Designing a minibinder against a DUF4440 domain-containing protein

The target is a DUF4440 domain-containing protein, or possibly one domain of it. Its site is a largely hydrophobic sheet bordered by polar residues, a helix and loops.

Target sequence: MKELLVTYYKGFAQKANWEQTLDEDFVFIMNDGEPLLGKQAYVKMCRNFCKSYQTMRVNQTIIEGDNAFVLGNYDWILPDGSTQSGNVAEIWKAENGLLKELKIYFHK

Starting binder, 72 residues: SDDLEKKLNSNPYESAAKALRTLREFQRESGASFFSDPNSPIAKFFERIARRAPPEYKAKIRELLDKLLSSN

Every structure and binding effect here is computed, not measured. Each mutant is compared with the template, the best design so far, and its mutations carry forward only where stated. Residues belong to the binder unless introduced as the target's.

1. Does the P41N+F45H mutant retain less affinity than the template? Prediction: yes, far less. Phe45 in helix 3 rests against target Ile62, Phe69 and Ile91, while Pro41 only grazes the site. The mutant has no reliable pose, perhaps because histidine is too polar for that patch.

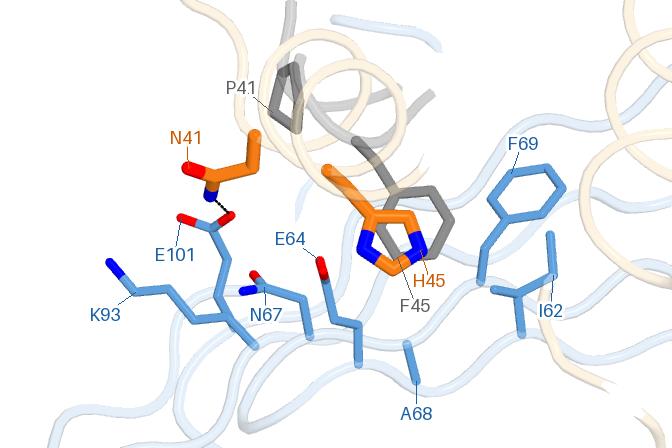
F45H+P41N near target Ile62, Glu64 and Phe69, with old side chains gray, new ones orange and target residues blue. Here and below, any dashes link polar atoms that lie close in one sampled model; a bond that most other predictions lack is treated as absent in the text.

2. Does S10T+A16E+F26G favour binding or disfavour it? Prediction: it strongly disfavours it. No convincing complex forms. Glycine removes the ring lying on target Asn87 and may loosen helix 2, while Glu16 could bring charge near target Ile62. Ser10, in a loop, has little contact to lose.

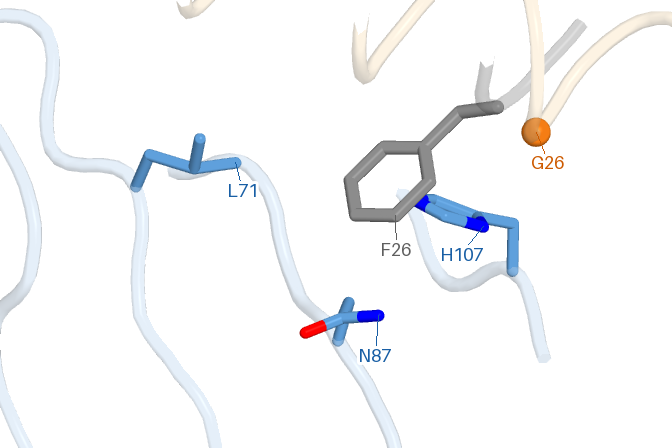
F26G near target Leu71, Asn87 and His107.

3. Would K7Q+N9D+S15Q bind weaker than the template, or stronger? Prediction: much stronger, most likely. In helix 1, Lys7 hydrogen-bonds to the backbone of target Val58; Gln7 extends this to the backbones of target Asn59 and Thr61, its amide being both donor and acceptor. Asp9 turns a hydrogen bond with target Lys2 into a salt bridge, and Gln15 stays against target Ile62. This becomes the template.

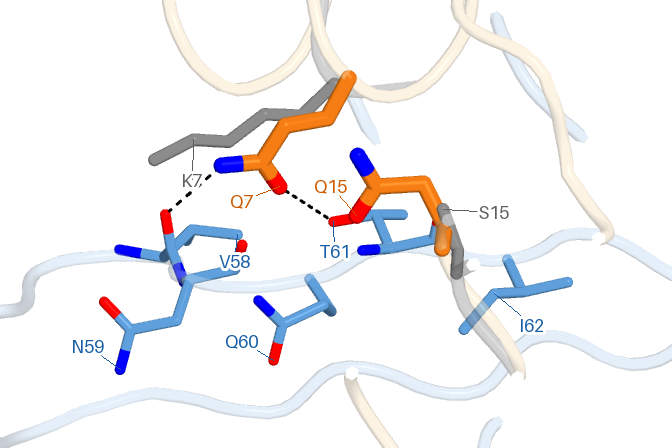
K7Q+S15Q beside target Val58 through Ile62.

4. Does the binder bind better with A19L+F26M+F45I? Prediction: no, far worse. Ala19 and Phe45 both touch target Phe69, and Phe26 reaches target Phe106. Crowding at position 19 or the loss of either ring could explain why the mutant cannot be placed reliably.

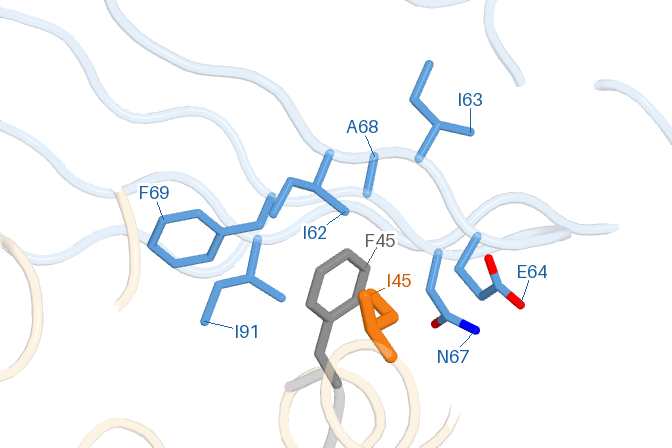
F45I near target Ile62, Phe69 and Ile91.

5. Suppose we introduce Q7M+L8F+L23V: what happens to binding? Prediction: it probably weakens. Phe8 reaches further along the target's helix than leucine, and Val23 adds target Leu71. Methionine, however, cannot make Gln7's side-chain hydrogen bonds, a loss that may outweigh the added packing.

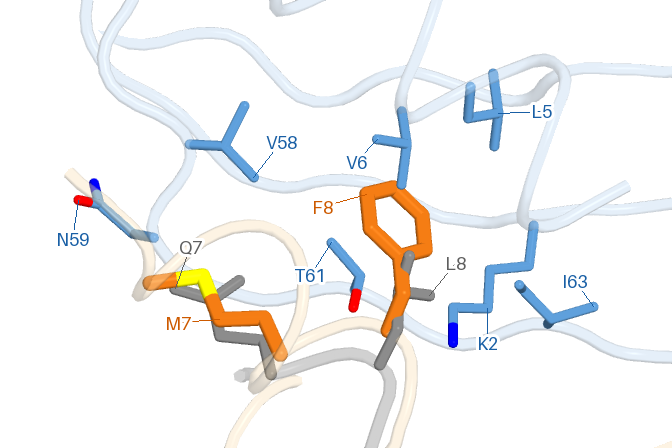
Q7M+L8F near target Leu5, Val58 and Thr61.

6. Does E29W+F45Y retain less affinity than the template? Prediction: yes, much less. No dependable pose emerges. Glu29 has no steady contact here, so suspicion falls on Tyr45, whose hydroxyl may fit poorly beside target Phe69 and Ile91.

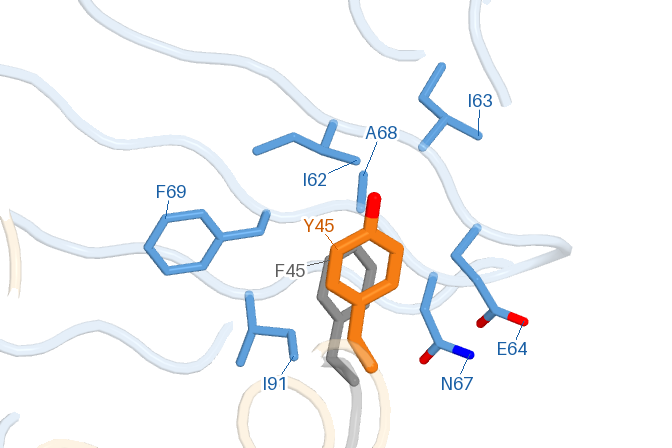
F45Y overlaid on the template's pose, near target Ile62, Phe69 and Ile91.

7. Does F34M+F46D+R52P help binding or hinder it? Prediction: it hinders it greatly. In the template, Phe34 meets target Tyr105, Phe46 meets target Phe69, and Arg52 pairs with target Glu64. The mutant's placement is uncertain; aspartate may bury a charge, and proline may disrupt helix 3.

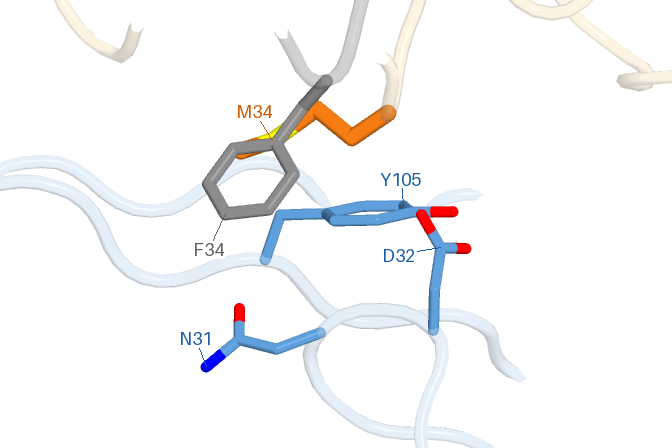
F34M near target Asn31, Asp32 and Tyr105.

8. Would L8K+F34E+I42V bind weaker or stronger? Prediction: weaker, most likely. Glu34 and Val42 keep their predecessors' partners, but Lys8 gives up leucine's packing on target Thr61 and Ile63. Asp9 also loses its salt bridge, perhaps because Lys8 repels target Lys2.

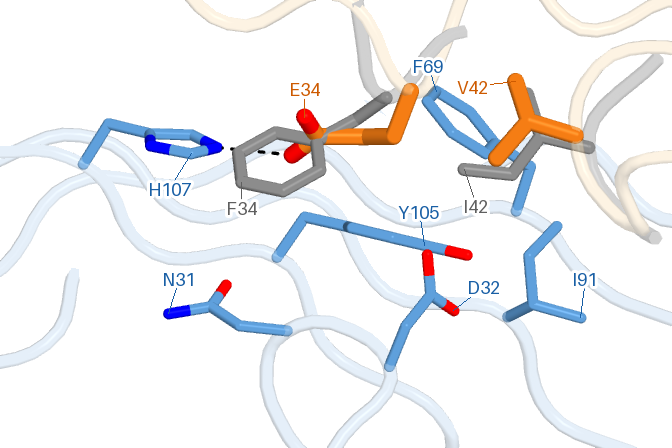
F34E+I42V near target Phe69, Ile91 and Tyr105.

9. Does the binder bind better with L4I+S40N? Prediction: yes, better. Ile4 trades target Val6 for target Leu5. In the loop, where serine has no steady partner, the longer Asn40 hydrogen-bonds to target Tyr105. Either could be responsible, and both enter the template.

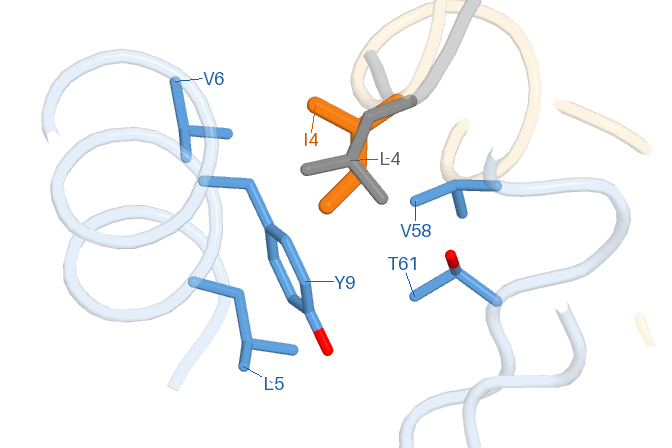
L4I near target Leu5, Val6 and Tyr9.

10. Suppose we make K18F+L23I+I42E: what becomes of binding? Prediction: it probably weakens sharply. Lys18 is peripheral and Leu23 touches target Phe69, while Ile42 nestles among target Phe69, Ala89, Ile91 and Tyr105. Burying glutamate there may be why no credible pose appears.

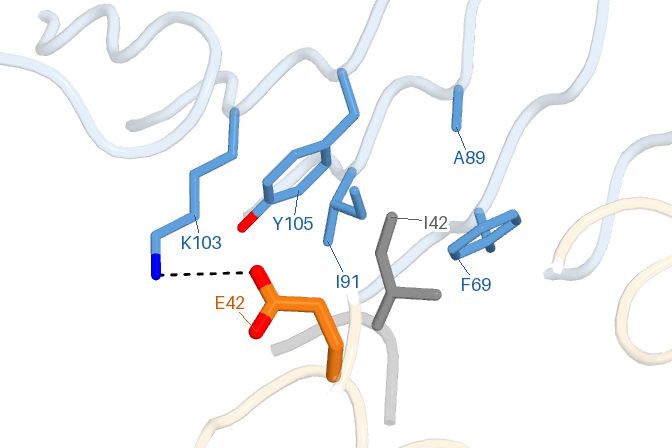
I42E near target Phe69, Ile91 and Tyr105.

11. Does L8A+K18A+F26I retain less affinity than the template? Prediction: no, it holds more. Ala8 lets go of target Thr61, Ala18 remains peripheral, and Ile26 covers less than phenylalanine but keeps target Asn87 and Phe106. These contacts hardly explain the gain, though Ile4 now reaches target Val58 and Val70, suggesting that helix 1 settles better. This becomes the template.

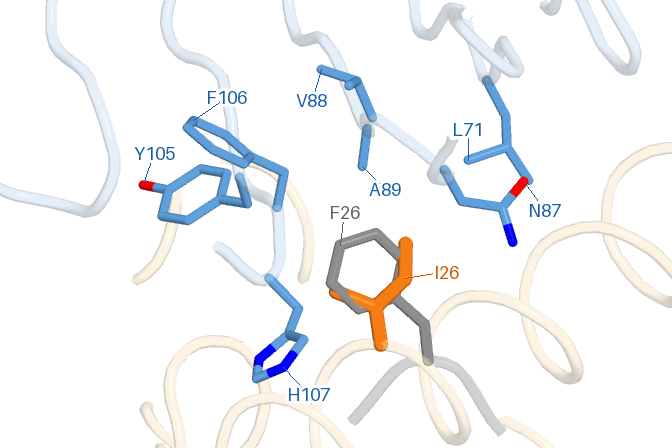
F26I near target Asn87, Phe106 and His107.

12. Does Q7R+F35D favour binding or disfavour it? Prediction: it disfavours it heavily. Arg7 still touches the target's strand but lacks glutamine's hydrogen bonds, and Asp35 loses the loop's aromatic contact with target Tyr105. Both losses plausibly matter.

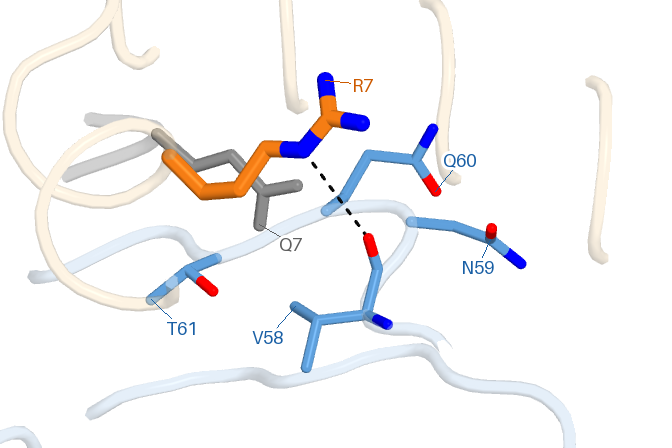
Q7R beside target Val58 through Thr61.

13. Would Q7N+L23I+F45V bind weaker or stronger? Prediction: probably weaker. Asn7 hydrogen-bonds only to the backbone of target Asn59, apparently lacking glutamine's reach. Ile23 shifts from target Phe69 to target Leu71. Val45 keeps target Phe69 and Ile91 but abandons the rest of the ring's patch.

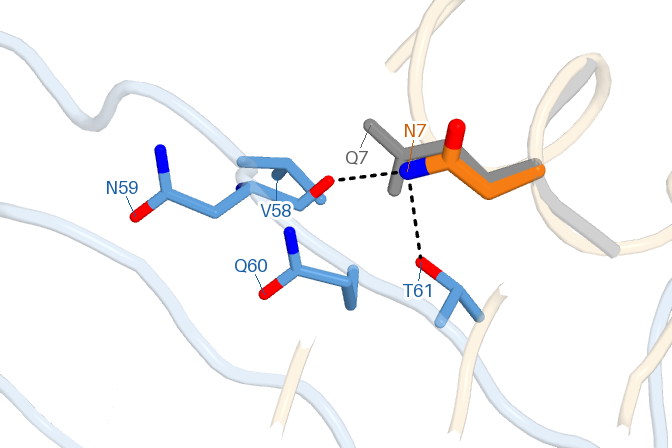
Q7N beside target Val58 through Thr61.

14. Is binding better with Q15H+I42F+F45A? Prediction: no, far worse. The mutant finds no trustworthy pose. Alanine removes the Phe45 ring, Phe42 may crowd the sheet, and histidine may not reproduce Gln15's hydrogen bond to the backbone of target Thr61.

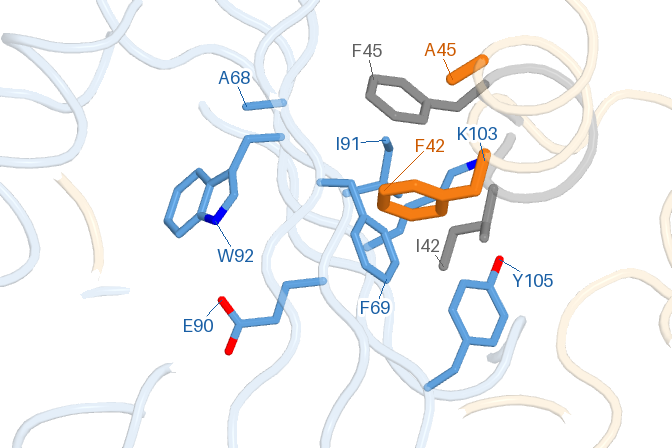
I42F+F45A overlaid on the template's pose, near target Phe69, Ile91 and Tyr105.

15. Suppose I4F+E5D+S30T goes in: how does binding respond? Prediction: it likely weakens greatly. Phe4 loses isoleucine's contact with target Val70, and Gln7 loses its bond to the backbone of target Thr61. Yet Asp5 gains a salt bridge with target Lys10, and Thr30 keeps target His107. The ring may displace helix 1, but the contacts scarcely explain so large a drop.

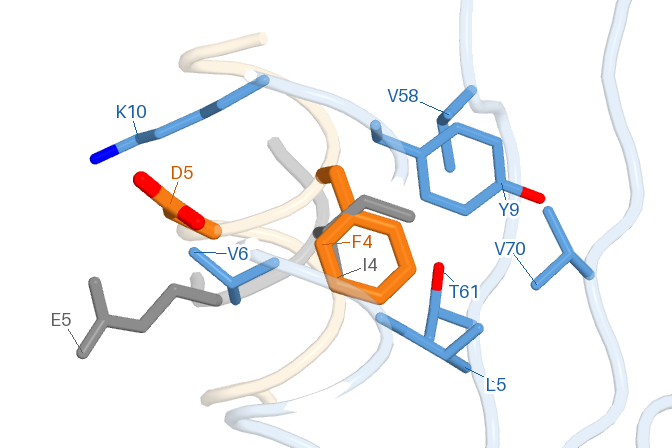
I4F+E5D near target Tyr9, Lys10 and Val70.

16. Does Q15E+I26G+F34Q retain less affinity than the template? Prediction: yes, far less. Glu15 loses the bond to target Thr61, Gly26 leaves target Asn87 and Phe106, and Gln34 leaves target Asn31 and Tyr105. Phe35 and Asn40 also release that tyrosine, suggesting the loop shifts away.

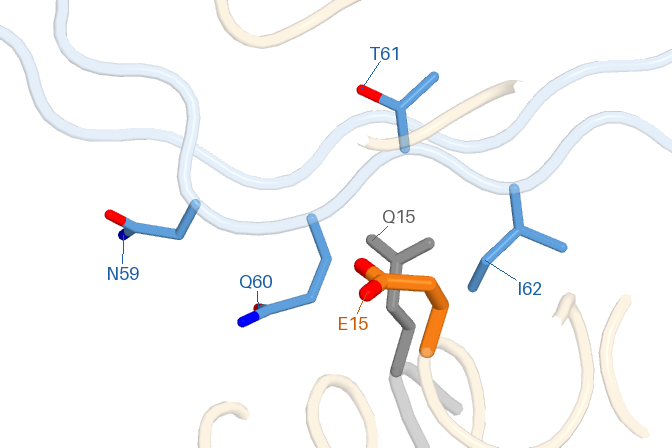
Q15E beside target Asn59 through Ile62.

17. Does E29R+I42V favour binding or disfavour it? Prediction: neither, it seems. Arg29 still touches target His107, though without the backbone hydrogen bond. Val42 loses target Ala89 but keeps its other partners, so a smaller hydrophobic side chain appears sufficient.

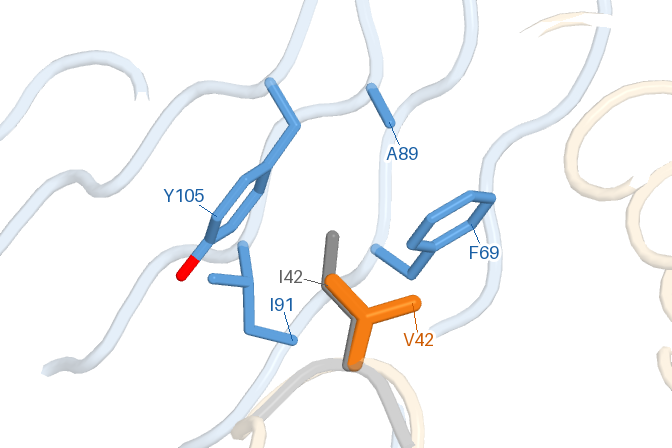
I42V near target Phe69, Ala89, Ile91 and Tyr105.

18. Would D2M+E29R+I42V bind weaker or stronger? Prediction: probably neither; roughly equal. Arg29 and Val42 behave as before. Asp2 has no steady partner and Met2 only brushes target Tyr9, so this position seems to contribute little.

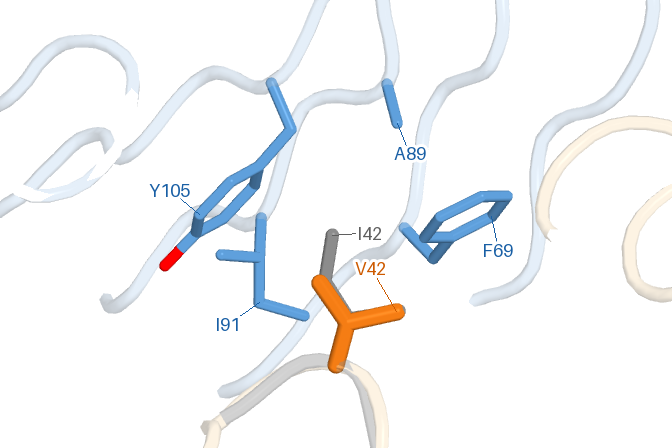
I42V beside target Phe69, Ala89, Ile91 and Tyr105.

19. Does the binder bind better with S30R+F35K+R52E? Prediction: no, much worse. Position 30 moves from target His107 to target Lys108, and Lys35 loses target Tyr105. Glu52 replaces a salt bridge to target Glu64 with a like charge, which probably repels it.

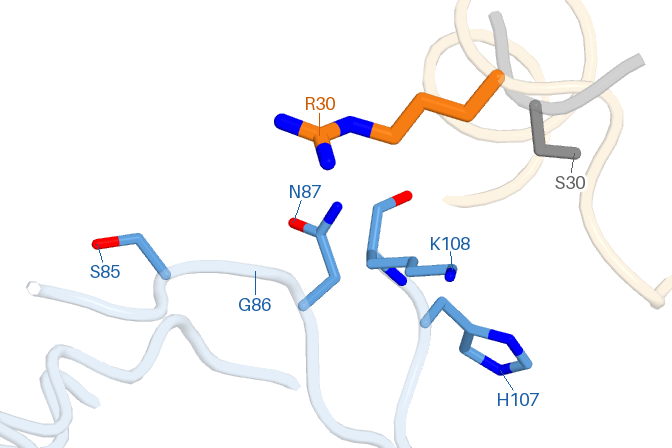
S30R, with the old binder overlaid on the new pose, near target Asn87, His107 and Lys108.

The best design is mutant 11, predicted to bind far better than the start, with a confidently modelled interface. It carries L4I+K7Q+L8A+N9D+S15Q+K18A+F26I+S40N.

Final sequence: SDDIEKQADSNPYEQAAAALRTLREIQRESGASFFSDPNNPIAKFFERIARRAPPEYKAKIRELLDKLLSSN

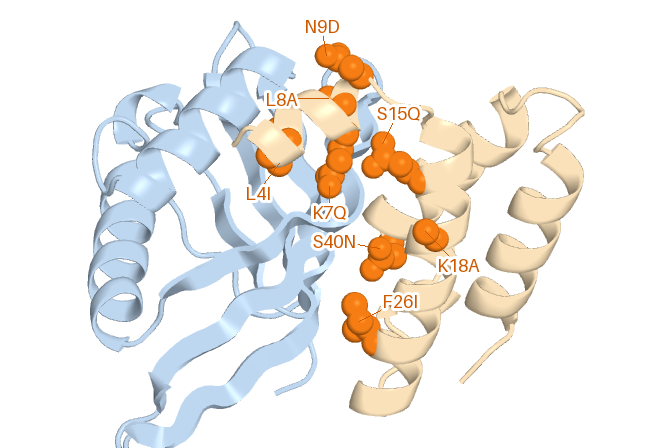
The final complex, with the target pale blue, the binder pale orange and side chains that differ from the start as orange spheres.

What, then, does this target want? Since mutations come in groups, individual preferences remain inferences. In helix 1, the predictions favour Gln7 for hydrogen bonds to the target's strand, Ile4 and a small Ala8 for packing, and acidic Asp9 opposite target Lys2. Across the sheet they favour Phe45, isoleucine or valine at 42, and hydrophobic support from Ala19, Leu23, Ile26 and Phe46. Around the edges they favour Gln15 by target Thr61, aromatic Phe34 and Phe35 with the Asn40 amide around target Tyr105, and Arg48 and Arg52 facing target Glu64.

The predictions argue against replacing Gln7 or Phe45, charging the hydrophobic contacts, adding rings at 4 or 42, putting glycine at 26, or setting an acid opposite target Glu64.